# Substitutions in a minibinder directed at a bacterial tetratricopeptide repeat protein

The starting design, a 76-residue minibinder, lay with two helices against a bacterial tetratricopeptide repeat protein, or possibly one domain of it. All structures were predictions, and every effect on binding was assessed by computation rather than experiment.

Target sequence: MTAQLSDALHARISDLSEAGNELADDGDLAGAERTWLGAVPLLPEPAVQWEAYTWLWASIGDVRYDQDDFAGAADAFFNALNGAGGIENPFVHFMLGKALLRTDRRPRAIDELLRAYLLDDELFEIDDEGEELLQAMRDFGVRDI

Starting binder sequence: MKKNKSESSEEEEEEELIELIIILLEKNGDYKSLKRALIILKHYEETGRFKDKAFLKKLISVIEKRLRNFDDDDDD

Predicted complex (target, then binder):
Amino acid sequence: MTAQLSDALHARISDLSEAGNELADDGDLAGAERTWLGAVPLLPEPAVQWEAYTWLWASIGDVRYDQDDFAGAADAFFNALNGAGGIENPFVHFMLGKALLRTDRRPRAIDELLRAYLLDDELFEIDDEGEELLQAMRDFGVRDI
Amino acid sequence: MKKNKSESSEEEEEEELIELIIILLEKNGDYKSLKRALIILKHYEETGRFKDKAFLKKLISVIEKRLRNFDDDDDD
Repeated sequence: MTAQLSDALHARISDLSEAGNELADDGDLAGAERTWLGAVPLLPEPAVQWEAYTWLWASIGDVRYDQDDFAGAADAFFNALNGAGGIENPFVHFMLGKALLRTDRRPRAIDELLRAYLLDDELFEIDDEGEELLQAMRDFGVRDI
Repeated sequence: MKKNKSESSEEEEEEELIELIIILLEKNGDYKSLKRALIILKHYEETGRFKDKAFLKKLISVIEKRLRNFDDDDDD
């Protein structure tokens, strides 16, 4: 049985998430990040039990990545992994792997990319960097990929 | 002393991978998912980056058996 946020709190978190999305769409990545960071403390403790924790940290990681803050992106995606549903989320593993490659943490990056590949190999076809990531995995020694 | 994900993460990553593989096996993962799992487990076998090597060989063996069953019963 999964715990659920109250309707009011869920609506408030969803509104903040959408406000952050709109700021990011308008190119205000720092504003988007601040908005999502402001939403995280609204989650009742322990915050990691909520799927919203996963969504928010994945969103924060994504805009940090787009701003070339790859270490900060990795930190955000590590948080997302700890949230409800995070470990089973191929997108979180995929983006964490990408961020780690950009910070020269290749063995861990390949581990995360392998988990993304296990869960959803289509991400490597859809993402513009996907073939480069597969090649990085092959260069690291992954066979038959 | 706080656990650094980089310092202790290999043990946590190994347990994470095991969890994902077991879930796949319990849900009778499809042929493609099992092939991807085999690719990953063999990578760890070849590189030696899996501490419980006996368990790794067992996982590989279980997945190989499941894949053979797909080859045998595709027309069930």

On the binder's first helix, Glu13 and Glu16 paired with target Arg108 and Arg115, while Leu20 and Ile21 rested on target Arg115 and Leu118. The second helix set Ile40, His43 and Tyr44 against target Leu114 and its surroundings. Binder Arg36, Glu46 and the loop residue Arg49 formed salt bridges with target Asp121, Arg143 and Asp111, respectively. Each step substituted binder residues in the best design so far.

## 1. L17R/R49F

Binder Leu17 had grazed target Arg115, and Arg49 had paired with target Asp111. Predicted affinity fell sharply. Arg17 reached Asp111 but lay near the like-charged Arg115, while Phe49 only brushed target Pro107. Repulsion and the loss of the original salt bridge may both have contributed.

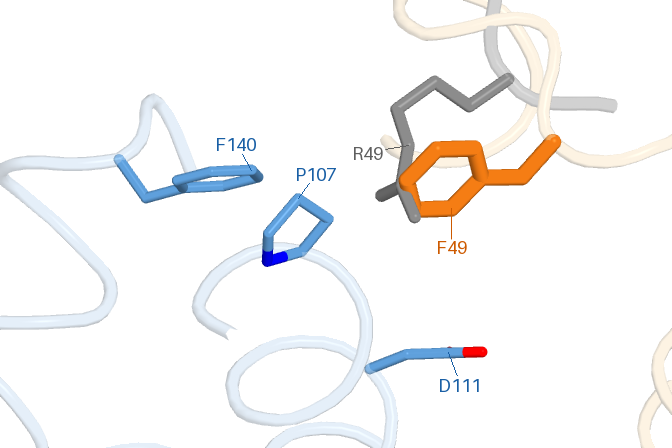
R49F near target Pro107, Asp111 and Phe140, with the old side chain gray, the new one orange and target residues blue. In every panel, a dashed line is a polar contact in that particular model; some don't hold up in repeat predictions, and the text doesn't count them.

## 2. R36L/I39L

Besides its salt bridge, binder Arg36 had hydrogen-bonded to the backbone of target Tyr117 and Leu118; Ile39 lay against target Asp144. The pair was computed to be highly unfavorable, and no reliable complex emerged. A leucine side chain can supply neither charge nor hydrogen bonds, making position 36 the likelier cause.

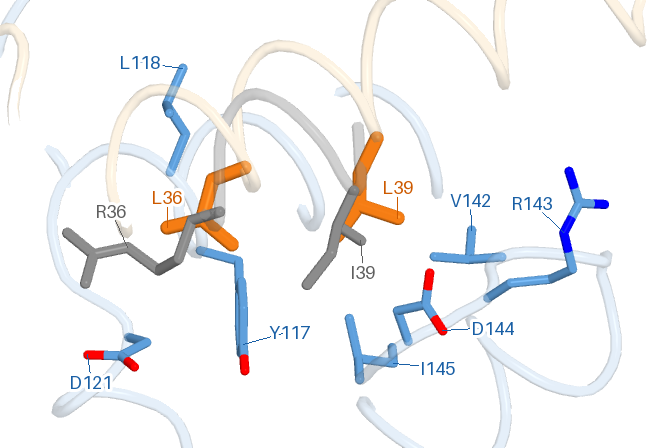
R36L/I39L with target Tyr117, Leu118, Asp121 and Asp144.

## 3. E14Q/K32F/Y44L/E46D

Binder Tyr44 had hydrogen-bonded to target Asp111, and Glu46 had paired with target Arg143. Glu14 skimmed target Arg115, and Lys32 had no stable partner. Predicted affinity dropped steeply, leaving the binder's placement uncertain. Removing the hydroxyl or shortening the acid could have broken polar contacts, but the four substitutions could not be separated.

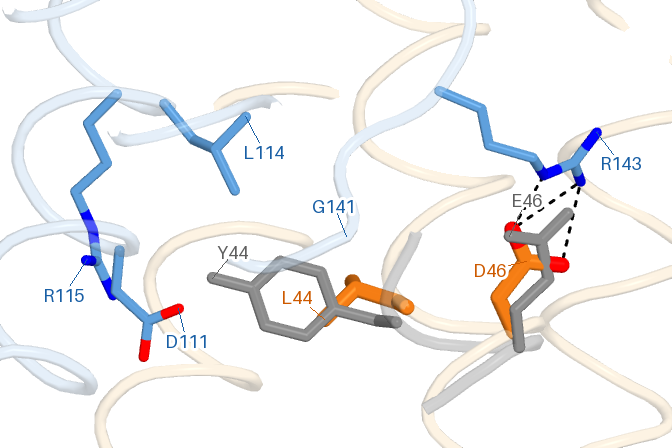
Y44L/E46D with target Asp111, Leu114, Arg115 and Arg143.

## 4. H43F

Binder His43 had rested on target Leu114, Phe140 and Val142. With phenylalanine, predicted affinity rose. The new ring kept those neighbors and added target Gly141, while binder Arg49 gained a hydrogen bond to the backbone of target Pro107. This nonpolar patch probably suited a phenyl ring better than a polar imidazole. H43F was carried forward.

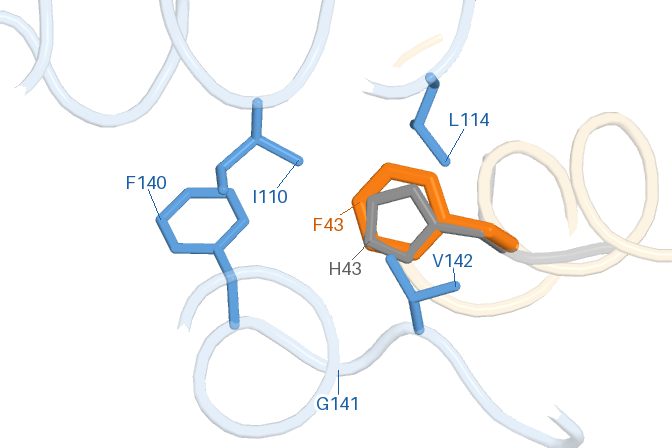
H43F among target Ile110, Leu114, Phe140, Gly141 and Val142.

## 5. E13L/K27R/R36K/D72E

Binder Glu13 had paired with target Arg108 but sat close to the like-charged Asp111. Arg36 held target Asp121 and the nearby backbone, whereas Lys27 and Asp72 lacked lasting contacts. The combination was computed to be favorable, and all four were retained.

Leu13 gave up the salt bridge but still lay against Arg108, without the repulsion. Lys36 preserved arginine's polar contacts, Arg27 grazed target Glu88, and Glu72 remained free. Binder Lys32 also gained a salt bridge to Asp121. Relief of repulsion was a plausible cause, although no substitution was tested alone.

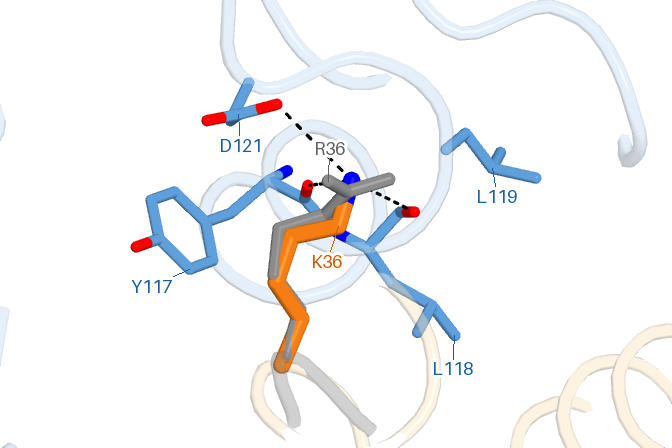
R36K beside target Tyr117, Leu118, Leu119 and Asp121.

## 6. K3N/R49W

Binder Lys3 had brushed target Asn82, and Arg49 bonded to target Asp111 and the Pro107 backbone. Predicted affinity fell. Asn3 found no partner, while Trp49 lay against target Pro107, Asp111 and Phe140. The added packing apparently did not repay the lost polar bonds.

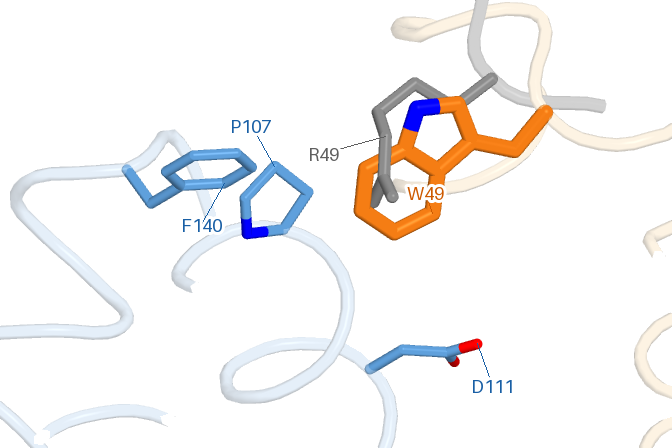
R49W with target Pro107, Asp111 and Phe140.

## 7. K3E/K5Q/L17Y/I23F

Binder Lys5 had rested on target Phe78, while Lys3, Leu17 and Ile23 lightly touched target Asn82, Arg115 and Glu88, respectively. A large fall in predicted affinity followed. Tyr17 settled against Arg115, and the other new residues had no persistent contacts. These modest changes did not explain so large a loss.

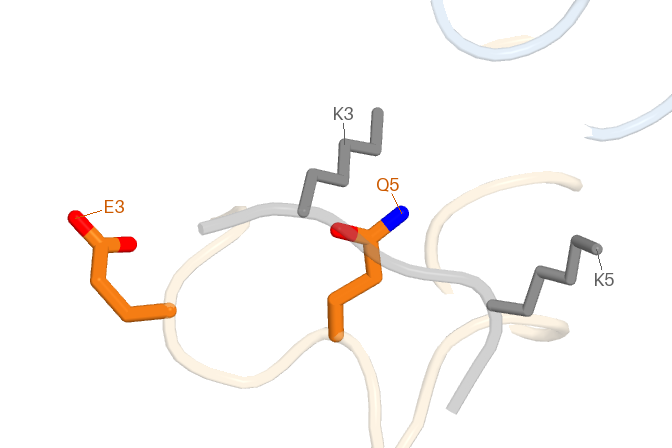
K5Q/K3E, with the old binder laid onto the new pose and no target residue close enough to draw.

## 8. E16D

Binder Glu16 had formed a salt bridge with target Arg115 while lying near target Glu112. Predicted affinity held steady, and the substitution was not kept. The shorter Asp16 lost both interactions and leaned on target Ile87, so the lost attraction may have been offset by reduced repulsion and new packing.

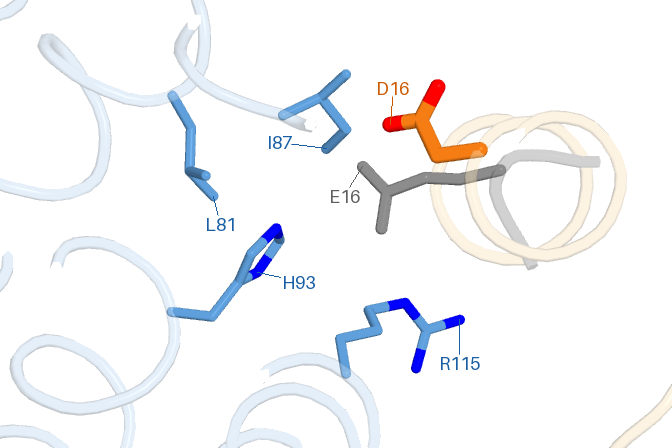
E16D near target Leu81, Ile87, His93 and Arg115.

## 9. E19K/L20A

Binder Glu19 had no regular partner, and Leu20 lay along target Arg115. This pair was computed to be strongly unfavorable. Neither new residue engaged the target, and binder Glu16 lost its salt bridge to Arg115. Alanine was probably too short to support the arginine, though the charge reversal may also have mattered.

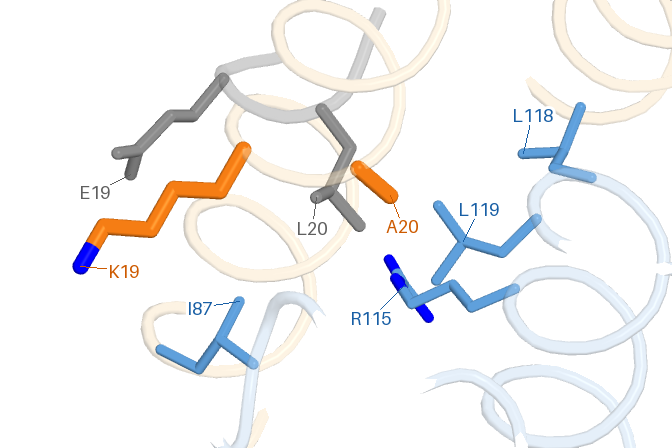
L20A/E19K near target Ile87, Arg115, Leu118 and Leu119.

## 10. I39L/F43Y

Binder Ile39 had contacted target Asp144 and Ile145, and Phe43 occupied the patch around target Leu114. The pair was computed to be neutral and was set aside. Leu39 kept the same partners, and Tyr43 kept all but target Ile110. Both sites seemed to accept similar shapes, further implicating R36L in step 2.

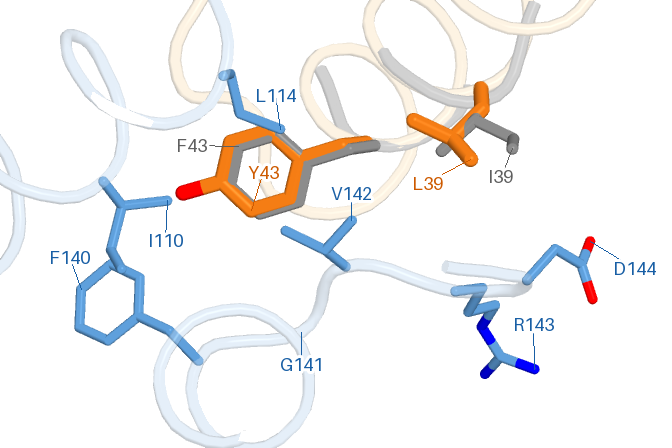
F43Y/I39L with target Ile110, Leu114, Phe140, Val142 and Asp144.

## 11. N4V

Asn4, in the binder's N-terminal loop, had made no consistent contact. Valine left predicted affinity essentially unchanged and was not adopted. It only grazed target Asn79, and binder Lys5 slipped off target Phe78, suggesting a loosely held segment.

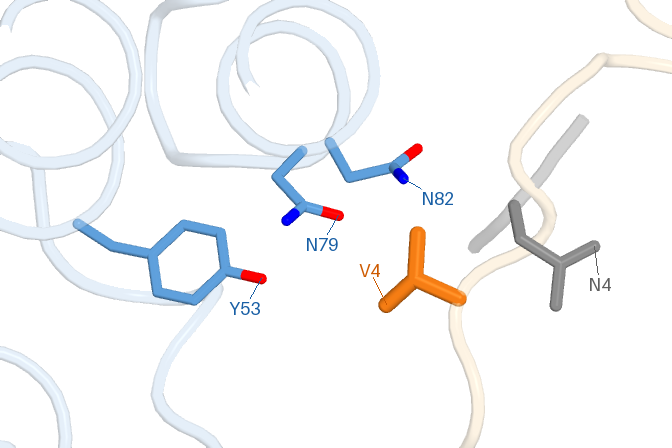
N4V near target Tyr53, Asn79 and Asn82, with the old binder laid onto the new pose.

## 12. L20M/I21F/F43Y/Y44F

Binder Leu20 and Ile21 had rested on target Arg115 and Leu118, Phe43 covered the Leu114 patch, and Tyr44 hydrogen-bonded to target Asp111 and Arg115. Predicted affinity fell drastically, and the complex could not be modelled with confidence. Since Tyr43 had been tolerated in step 10, the missing hydroxyl at position 44 or altered packing on the first helix seemed more likely causes.

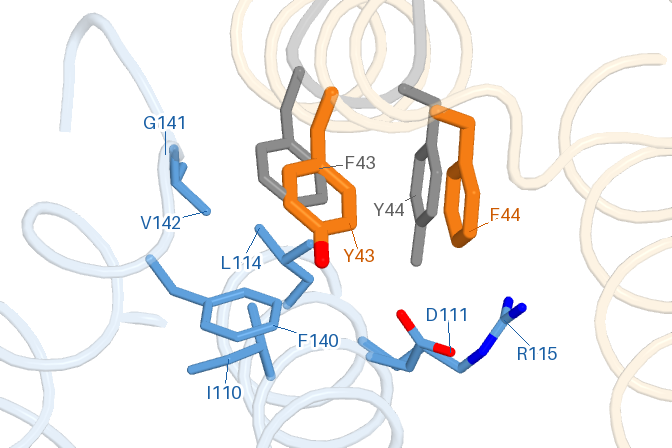
F43Y/Y44F with target Asp111, Leu114, Arg115 and Phe140.

## 13. K3Y

Binder Lys3 had made only glancing contact with target Asn82. No appreciable change in affinity was predicted, so lysine stayed. Tyr3 formed a backbone hydrogen bond with Asn82, while binder Lys5 left target Phe78, perhaps trading one peripheral contact for another.

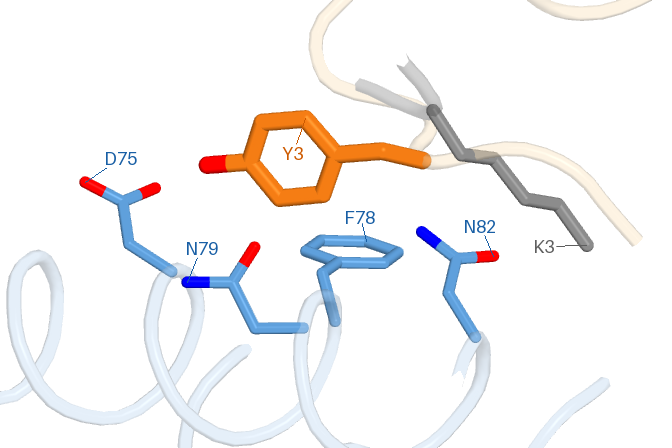
K3Y near target Asp75, Phe78, Asn79 and Asn82.

## 14. E16A/A37L

Binder Glu16 had paired with target Arg115, and Ala37 scarcely reached target Leu118. The combination was computed to be unfavorable. Ala16 contacted target Ile87, and Leu37 packed against Leu118. Because losing that salt bridge had been harmless in step 8, the cost may have come from removing the negative charge altogether or from crowding at position 37.

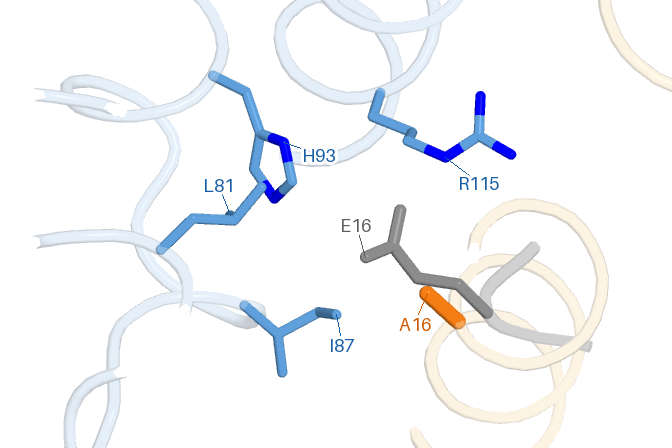
E16A near target Leu81, Ile87, His93 and Arg115.

## 15. R49I

Binder Arg49 had linked target Asp111 with the backbone of target Pro107. Isoleucine caused a steep fall in predicted affinity. It made no lasting contact, and binder Tyr44 lost its packing on target Leu114. This single substitution, in line with steps 1 and 6, suggested that the site needed arginine's reach, charge and hydrogen-bond donors.

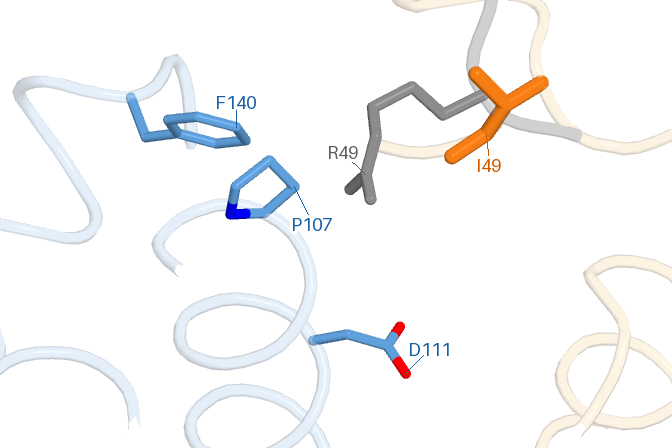
R49I with target Pro107, Asp111 and Phe140.

## 16. R27W

Binder Arg27 had lightly touched target Glu88. The substitution was computed to make little difference and was not retained. Trp27 did not engage the target, implying that this edge contact had contributed little.

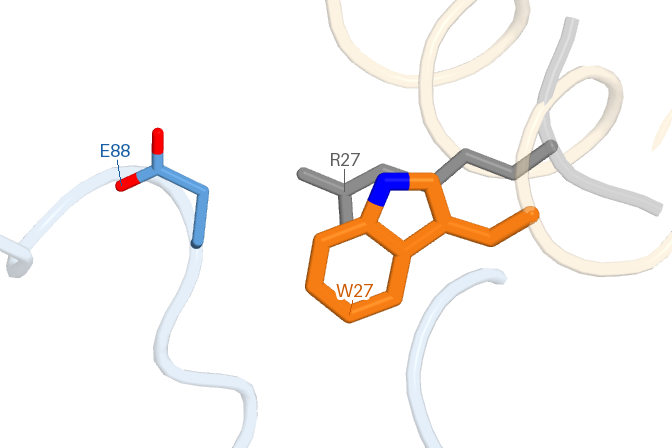
R27W beside target Glu88.

## 17. K5R

Binder Lys5 had lain against target Phe78. Predicted affinity stayed level, and lysine was kept. Arg5 merely brushed target Asn82, again suggesting that the Phe78 contact was dispensable.

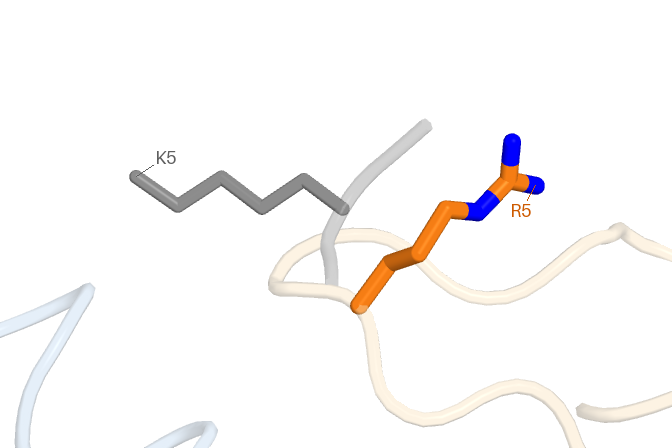
K5R, with the old binder laid onto the new pose and no target residue within drawing distance.

## 18. M1N/S33N

Binder Met1 had no stable contact, and Ser33, on the second helix, just reached target Leu118. Predicted affinity rose, and both substitutions were carried forward. Neither asparagine touched the target consistently, so their contacts did not account for the gain.

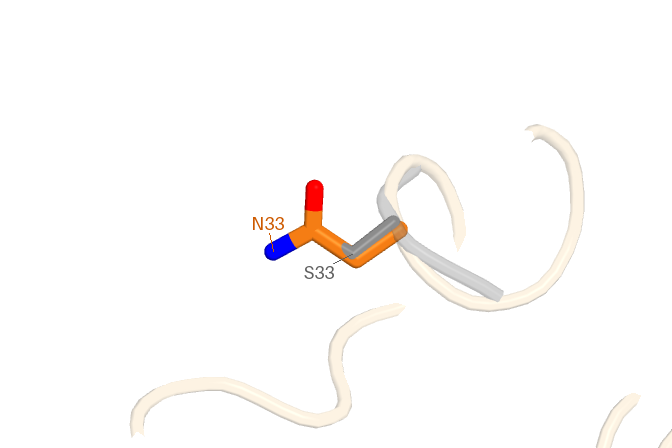
S33N, with no target residue near enough to be shown.

## 19. L24V

Binder Leu24 had packed against target Leu118. With valine, predicted affinity was about the same, and the best design so far stood. Val24 contacted both Leu118 and target Leu119, so a smaller aliphatic side chain apparently sufficed.

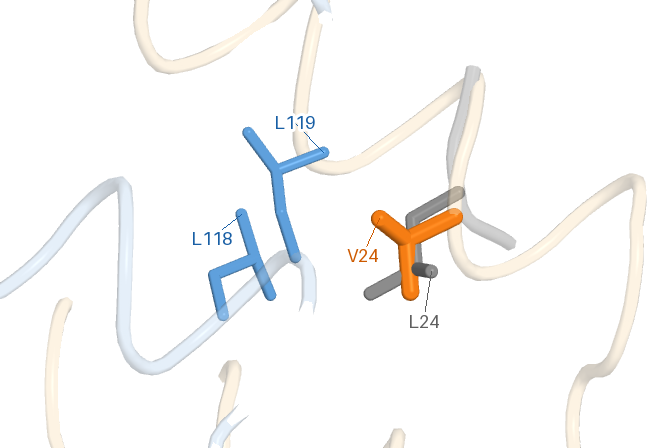
L24V with target Leu118 and Leu119.

## The resulting design and the target's preferences

The best design overall came from step 18 and carried M1N/E13L/K27R/S33N/R36K/H43F/D72E. Its predicted affinity was far above that of the start, and its interface was modelled with confidence.

Final binder sequence: NKKNKSESSEEELEEELIELIIILLERNGDYKNLKKALIILKFYEETGRFKDKAFLKKLISVIEKRLRNFDEDDDD

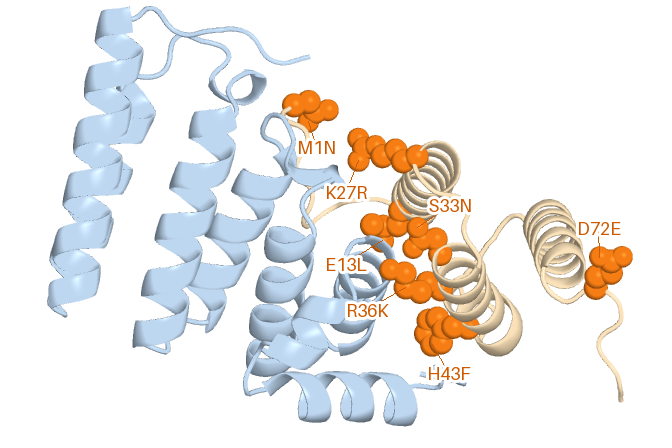
The final complex, with the target pale blue, the binder pale orange and side chains that differ from the start as orange spheres.

The predictions favored a nonpolar center bordered by polar anchors. The clearest preferences were phenylalanine, or possibly tyrosine, at binder position 43, against target Leu114, Phe140 and Val142, and arginine at position 49, bonding to target Asp111 and Pro107. Aliphatic residues at binder positions 21, 24 and 40 covered target Leu118, with leucine or isoleucine accepted at 39.

Evidence from combined substitutions was less direct. It favored lysine or arginine at binder position 36 for target Asp121 and the adjacent backbone, Tyr44 for target Asp111, Leu20 and an acidic residue at 16 near target Arg115, and Leu13 against target Arg108. Binder Glu46 retained its pairing with target Arg143, while positions 3 to 5 and 27 tolerated single substitutions. The predictions argued against hydrophobic replacements at 49 and, more tentatively, against removing the charge at 36, the hydroxyl at 44 or the bulk at 20, or placing large residues at 17.